Researcher: The binder covers a surface of enoyl-CoA hydratase made largely of loops, bordered by short stretches of helix and strand.

The target sequence is MGSIIQGIDGAKALAGQDWGTSNWVEVTQEQVNTFADATGDHQWIHVDVEKAKSGPFGGPIAHGFLTLSLIPVLFHDVVQVEGISMAVNYGLNKVRFPAPVPVGSKLRAQIKNLTVEDVTGGVQVVNQVTIEREGGTKPVCVAEFISRYFA

The starting minibinder is GITAADVKAFKKSLEGNSPEVNVKRFQAFLKEFMAAGLADPNDEEFDEAFYELAAYILKQFDKAWEKKLAANQ

Predicted structure:
């Protein structure tokens, strides 16, 4: 259960601040296989469990883009913006995948606001999303997530 | 914690070893890498060094895997 931000003015009031940390979510082999099917990326390091067990990572790892794709769910767990007509996942700036995600890992996001800027009819918000793995200190994804909220 | 220099030194230490040995040594290194203390999340030099190491190890694994398949025929 995350925090509620009230409208455009609420988002502006939290400019430059930490917006919070999500709950943990598990990355399962079933999710990875489904993502592989959806995208066509069936590289053995993700889906061939027996070969991956012998491989350099000691088991299968999630696609980096699967981890990135979790941002909206993890973000929504941290904050929900109310009193607006529309929220748009407008884009990303820099994205990096500093460490692998072993299948079975639990991940969570830490959200820190970088900017809140006016746009016609609303605001553009850039948040740094840092996704970490339970038991590790090196992030598995660092992204600048761009949202637009319209009154 | 683990630095870009540490990653580069580790990769260099793999020279002269068999592919099978290098895969095992990387597995041990990865456990330390994943458990290491605080690292700068914006250290791009570290990231590049790690990805170069990972790419090298994947090639080593391919060699070891092909050899294993041939031996089982």
């Amino acid at each position: 259960m995350g925090s509620i931000i009230q409208g455009i003015d609420g988002a502006k009031a939290l400019a430059g601040q930490d917006w919070g940390t999500s709950n943990w979510v598990e990355v399962t082999q079933e999710q990875v296989n489904t993502f592989a099917d959806a995208t066509g990326d069936h590289q053995w390091i993700h889906v061939d469990v027996e070969k991956a067990k012998s491989g350099p990572f000691g088991g299968p790892i999630a696609h980096g883009f699967l981890t990135l794709s979790l941002i909206p769910v993890l973000f929504h767990d941290v904050v929900q913006v109310e009193g607006i007509s529309m929220a748009v996942n407008y884009g990303l700036n820099k994205v990096r995948f500093p460490a692998p995600v072993p299948v079975g890992s639990k991940l969570r996001a830490q959200i820190k606001n970088l900017t809140v800027e006016d746009v016609t009819g609303g605001v553009q918000v850039v948040n740094q999303v840092t996704i970490e793995r339970e038991g590790g200190t090196k992030p598995v994804c660092v992204a600048e997530f761009i949202s637009r909220y319209f009154a | 914690g683990i630095t870009a220099a540490d990653v580069k030194a580790f990769k260099k230490s793999l020279e002269g070893n068999s592919p099978e040995v290098n895969v095992k040594r990387f597995q041990a290194f990865l456990k330390e890498f994943m458990a290491a203390g605080l690292a700068d999340p914006n250290d791009e030099e570290f990231d590049e060094a790690f990805y170069e190491l990972a790419a090298y190890i994947l090639k080593q694994f391919d060699k070891a895997w092909e050899k294993k398949l041939a031996a089982n025929q």

What does it meet there?

Modeller: Its second and third helices lie over the target's W44, P56, F57 and P100, while its acidic side chains meet the target's K94, R96 and K138. All structures and binding effects here are computed, not measured, and may be mistaken.

Researcher: Would I57->R, in the binder's third helix, tighten or loosen the grip?

Modeller: Loosen it greatly, by prediction. The isoleucine rests on the target's P56, and with arginine no reliable bound arrangement emerges. A long, charged side chain probably suits that nonpolar ring poorly.

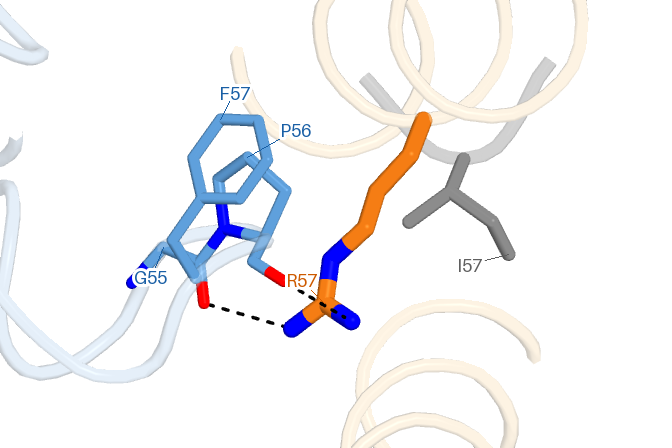
I57->R by the target's G55, P56 and F57, with the old side chain gray, the new one orange and target residues blue. The close-ups each come from a single predicted structure, whose polar contacts are dashed; only those that persist from model to model count as bonds in the text.

Researcher: Does the G37->D mutant, changed in the loop between those helices, bind more tightly than the starting design?

Modeller: Yes, it is predicted to. The glycine's backbone hydrogen-bonds to the target's T137, whereas aspartate only grazes that residue, so the contacts don't explain the gain. This mutant becomes the current lead.

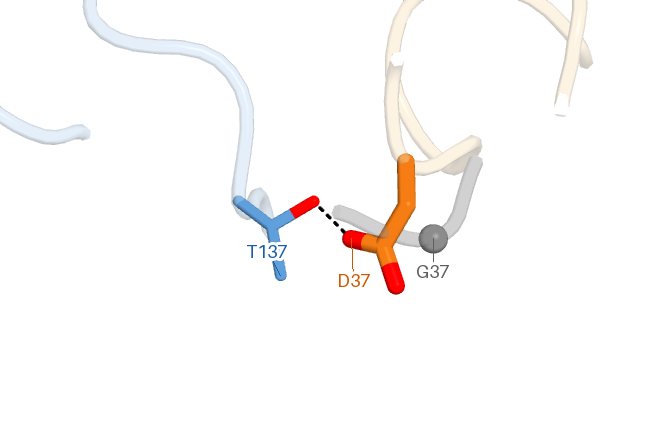
G37->D beside the target's T137.

Researcher: Do L38->S and F61->Q together weaken the hold?

Modeller: Yes, the predicted hold is much weaker. The binder's loop residue L38 leans on the target's K138, and its third-helix F61 nestles among the target's W44, K51, S54, G55 and P56. With both made polar, the binder has no dependable placement, though the pair can't show which change is responsible.

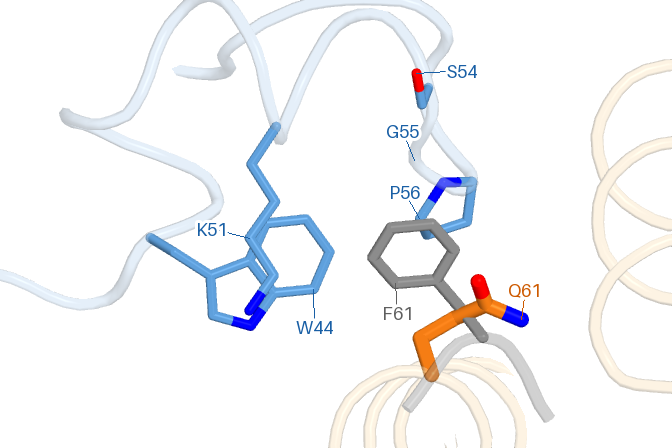
F61->Q amid the target's W44, K51, S54, G55 and P56.

Researcher: If F61->M alone were made, would binding suffer?

Modeller: Yes, predicted binding suffers badly, and no convincing complex forms. Methionine is hydrophobic but flexible, which suggests that the site by the target's W44 and P56 needs the shape of a flat ring too.

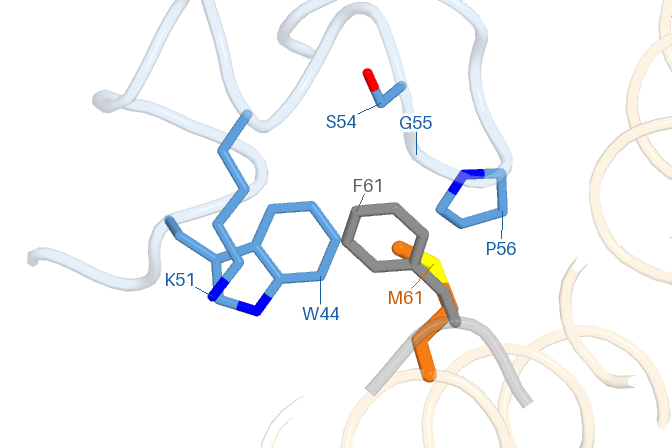
F61->M with the target's W44, K51, S54, G55 and P56.

Researcher: Would L30->A, in the second helix, tighten or loosen the grip?

Modeller: The prediction is a looser grip. Alanine still touches the target's F57, but the binder's F50 loses the target's P100, and its F61 loses the target's P56. Bulk here may help seat the surrounding interface.

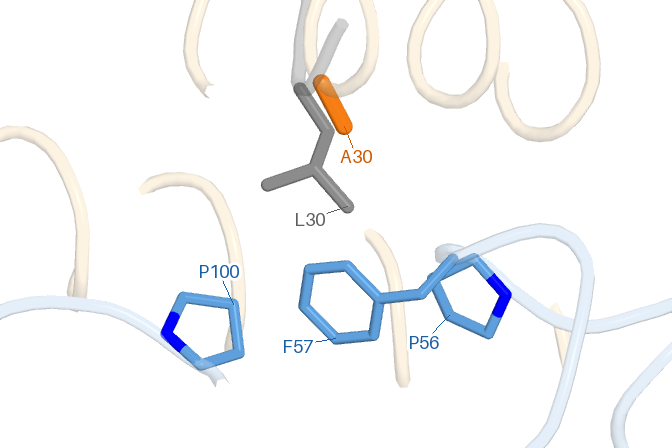
L30->A near the target's P56, F57 and P100.

Researcher: Does the mutant with Q27->W and M34->W bind more tightly than the current lead?

Modeller: No, far less tightly in the prediction, with no trustworthy docking. Both sit in the second helix. The glutamine hydrogen-bonds to the backbone of the target's G55 and touches P56, while the methionine lies against the target's P100, P102 and R133. Either tryptophan, or both, could be too bulky.

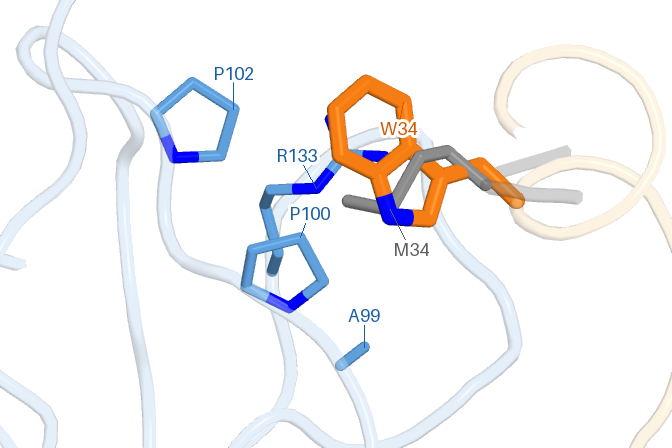
M34->W beside the target's A99, P100, P102 and R133.

Researcher: Does V23->S, earlier in that helix, reduce the hold?

Modeller: No, the modelled hold is about the same. Valine only brushes the target's S54 and P56, and serine settles against P56. Other contacts shift, with the binder's M34 trading a backbone hydrogen bond to the target's R133 for one to T137. The position seems peripheral, and the current lead keeps valine.

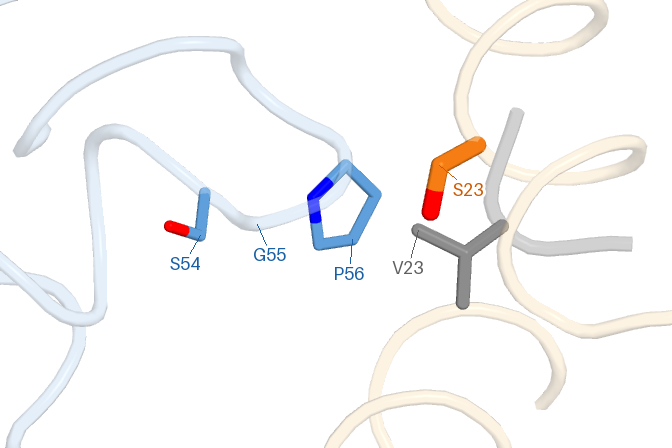
V23->S near the target's S54, G55 and P56.

Researcher: If I57->Y were made, would binding suffer?

Modeller: Yes, it is expected to. Tyrosine replaces the isoleucine lying on the target's P56, and the binder's placement becomes uncertain. Taken with arginine, this suggests a preference for a compact, nonpolar side chain.

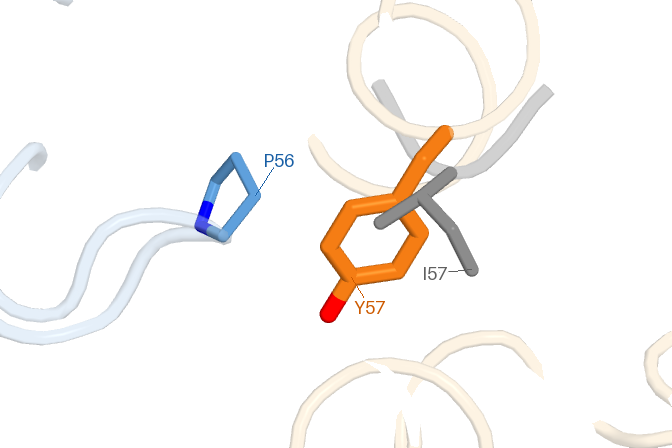
I57->Y next to the target's P56.

Researcher: Would F61->V tighten or loosen the grip?

Modeller: Loosen it sharply, according to the prediction, leaving no reliable binding arrangement. Valine is nonpolar but probably too short to span the target's W44 and P56 as the ring does.

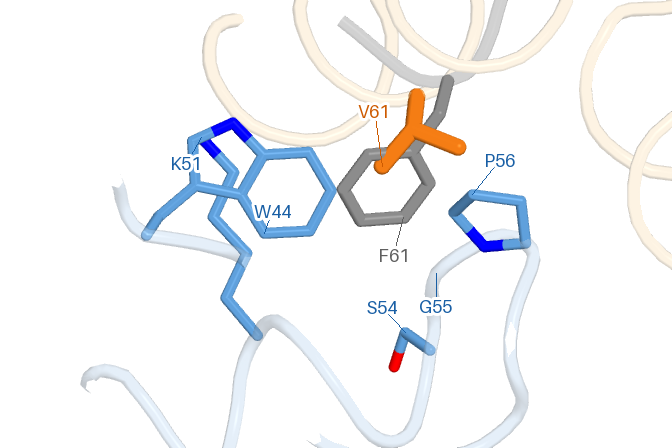
F61->V among the target's W44, K51, S54, G55 and P56.

Researcher: Does the loop mutant P41->F bind more tightly than the current lead?

Modeller: No, its computed binding is weaker. Proline hardly reaches the target's R96, while phenylalanine finds the target's P139 and V142. Those new contacts don't explain a loss; perhaps the binder's loop needs proline's rigidity.

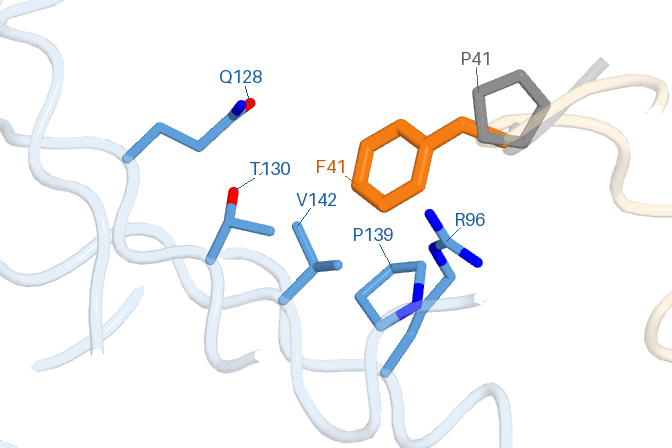
P41->F near the target's R96, P139 and V142.

Researcher: Does F26->I, in the second helix, weaken the hold?

Modeller: Yes, the predicted hold drops steeply. Phenylalanine lies against the target's P56 and F57, and with isoleucine no credible complex appears. Aromatic rings stack well on proline and on each other, which a branched chain presumably can't reproduce.

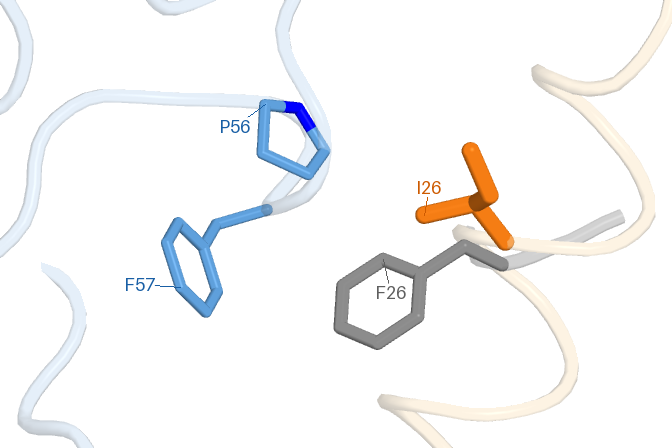
F26->I beside the target's P56 and F57.

Researcher: If Q27->E were made, would binding suffer?

Modeller: Yes, the modelled binding suffers. Glutamate keeps contact with the target's P56 but loses the hydrogen bond to the G55 backbone. Glutamine's amide can donate to a backbone carbonyl and a charged carboxylate cannot, which likely accounts for it.

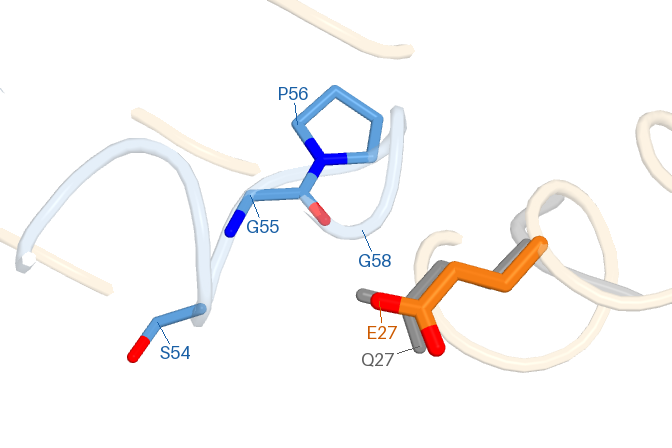
Q27->E by the target's S54, G55, P56 and G58.

Researcher: Would F61->W tighten or loosen the grip?

Modeller: Neither, the prediction suggests. Tryptophan keeps the packing on the target's W44, S54, G55 and P56, and hydrogen-bonds to the K51 backbone. The binder's L58 gains the target's I45 and F57, while its M34 loses contacts with the target's P102 and R133. A larger ring seems to fit, but phenylalanine stays.

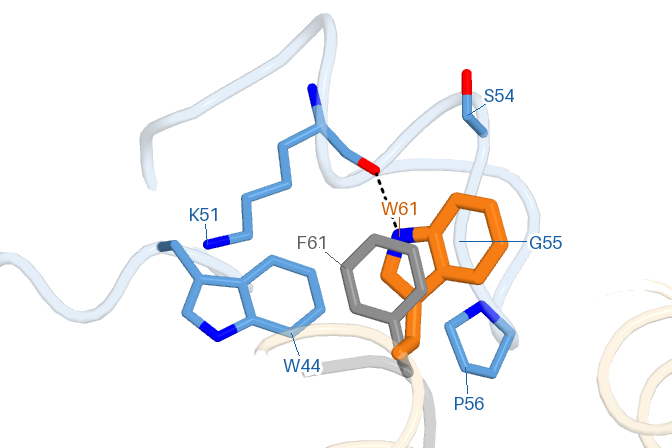
F61->W amid the target's W44, K51, S54, G55 and P56.

Researcher: Does the F61->H mutant bind more tightly than the current lead?

Modeller: No, it is predicted to bind less tightly. Histidine retains phenylalanine's neighbours and hydrogen-bonds to the backbone of the target's K51, which also gains a salt bridge from the binder's D62. A ring apparently preserves the fit, but a smaller, more polar one may bury less nonpolar surface.

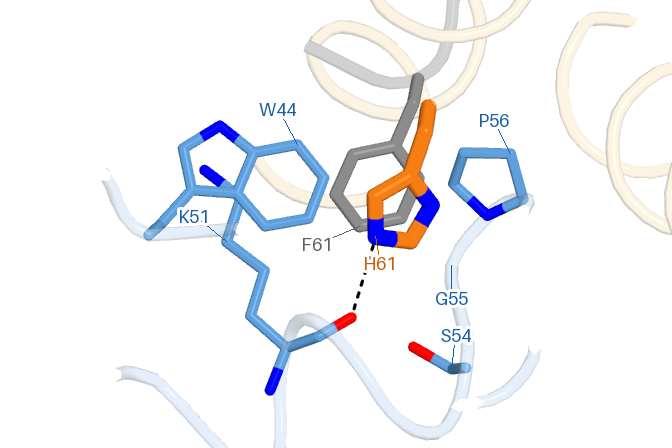
F61->H with the target's W44, K51, S54, G55 and P56.

Researcher: Does L30->Y reduce the hold?

Modeller: No, the computed hold becomes firmer. Leucine touches the target's F57, whereas tyrosine reaches both F57 and P100. The binder's M34 gives up the target's P100, and its Q27 gains a hydrogen bond to the target's S54 backbone. Together with the alanine result, this suggests that filling the space pays. This mutant is now the current lead.

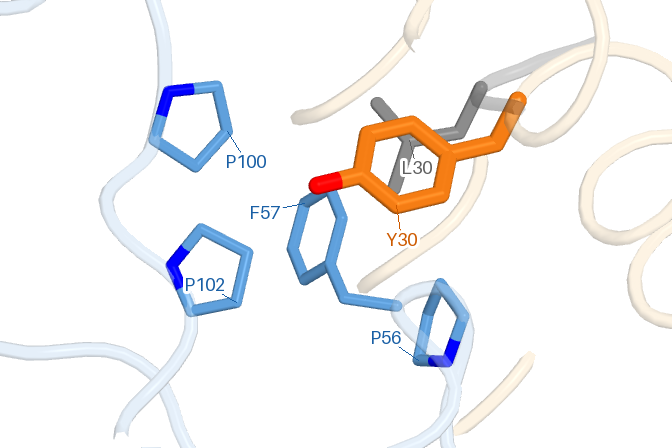
L30->Y near the target's P56, F57, P100 and P102.

Researcher: If F61->V were made on this new background, would binding suffer?

Modeller: Yes, severely in the prediction, again without a dependable placement. The binder's Y30 apparently can't make up for losing the ring against the target's W44 and P56.

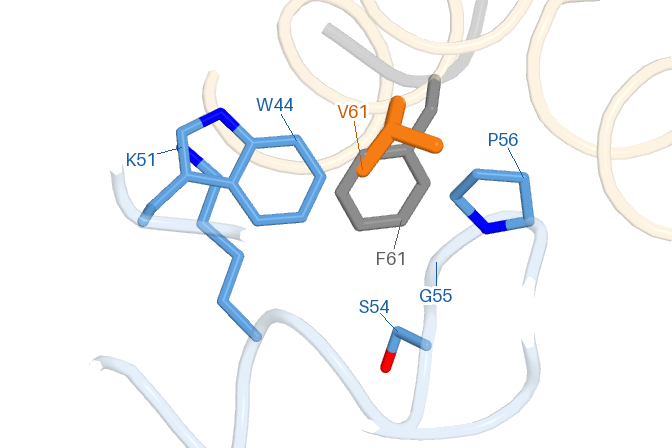
F61->V beside the target's W44, K51, S54, G55 and P56.

Researcher: Would M34->Q with D37->G tighten or loosen the grip?

Modeller: They are expected to loosen it. Methionine lies against the target's P102 and R133, with a backbone hydrogen bond to R133, while glutamine only skims R133 and T137. Glycine, like aspartate, scarcely meets the target's T137. Lost packing may matter, but the pair also undoes an earlier favorable change, so the cause is unresolved.

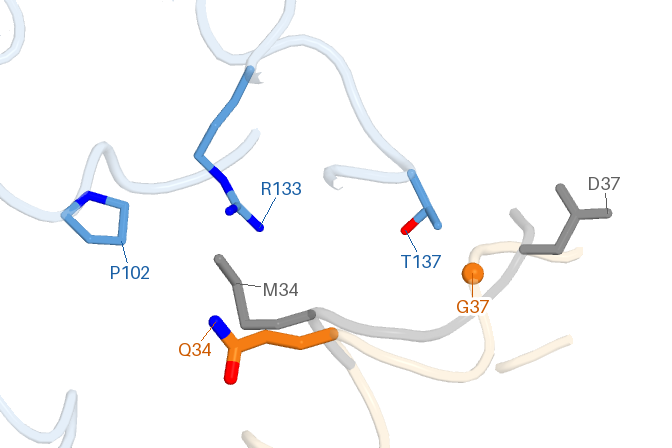
M34->Q and D37->G near the target's P102, R133 and T137.

Researcher: Does the L38->D mutant bind more tightly than the current lead?

Modeller: No, about as tightly, by prediction. Leucine's contact with the target's K138 goes, and aspartate only grazes T137. The binder's A39 takes up the target's K138, and its P41 backbone bonds to the target's R96, perhaps compensating. Leucine stays, though it seems dispensable.

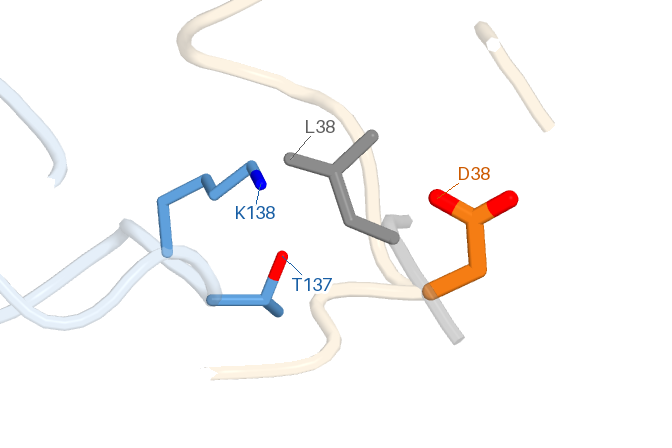
L38->D beside the target's T137 and K138.

Researcher: Do F46->L and D47->E, in the third helix, reduce the hold?

Modeller: No, the predicted hold becomes much firmer, and both are kept. Phenylalanine rests on the target's K138, whereas leucine has no lasting target contact. Glutamate keeps aspartate's salt bridge to the target's R96 and its contact with P98, but drops the bridge to K138. Meanwhile the binder's F33 backbone bonds to the target's K138, and its M34 regains the target's P100 and makes a backbone bond to T137. The second helix may seat better, but neither change can be credited alone.

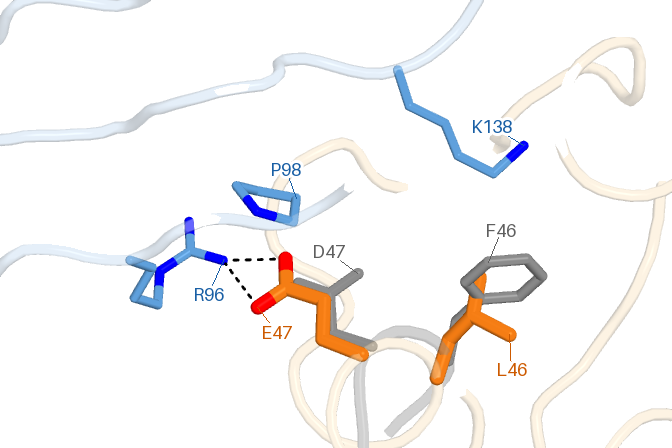
F46->L and D47->E near the target's R96, P98 and K138.

Researcher: Which design comes out best overall?

Modeller: That one, carrying G37->D, L30->Y, F46->L and D47->E. It is predicted to bind far better than the start, with a confidently modelled interface.

Its sequence is GITAADVKAFKKSLEGNSPEVNVKRFQAFYKEFMAADLADPNDEELEEAFYELAAYILKQFDKAWEKKLAANQ

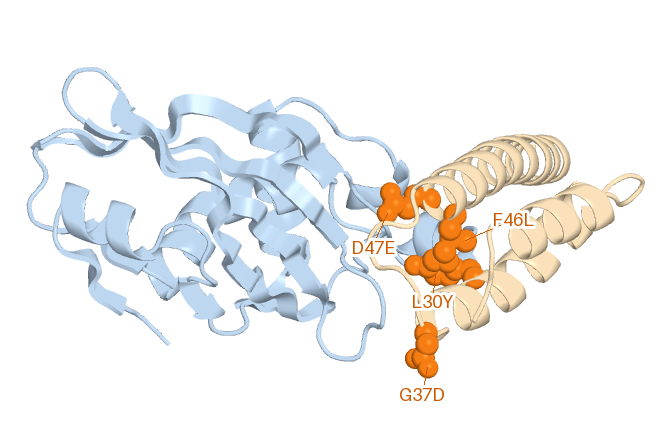
The final complex, with the target pale blue, the binder pale orange and side chains that differ from the start as orange spheres.

Researcher: So what does this target want from a binder?

Modeller: The predictions favor nonpolar, largely aromatic cover over the target's W44, P56, F57 and P100. On the binder, that means phenylalanine or tryptophan at 61, phenylalanine at 26, tyrosine at 30 and compact isoleucine at 57, with a hydrogen-bond donor like glutamine at 27 for the target's backbone.

Toward the target's basic edge, they favor leucine at 46 paired with glutamate at 47, which joins the binder's E44 in salt-bridging the target's R96. The binder's loop fares best with aspartate at 37 and proline at 41, while positions 23 and 38 tolerate the polar replacements tried.

They argue against non-aromatic side chains at 26 or 61, histidine at 61, arginine or tyrosine at 57, alanine at 30 and an acid at 27. Extra contacts alone do not ensure better predicted binding.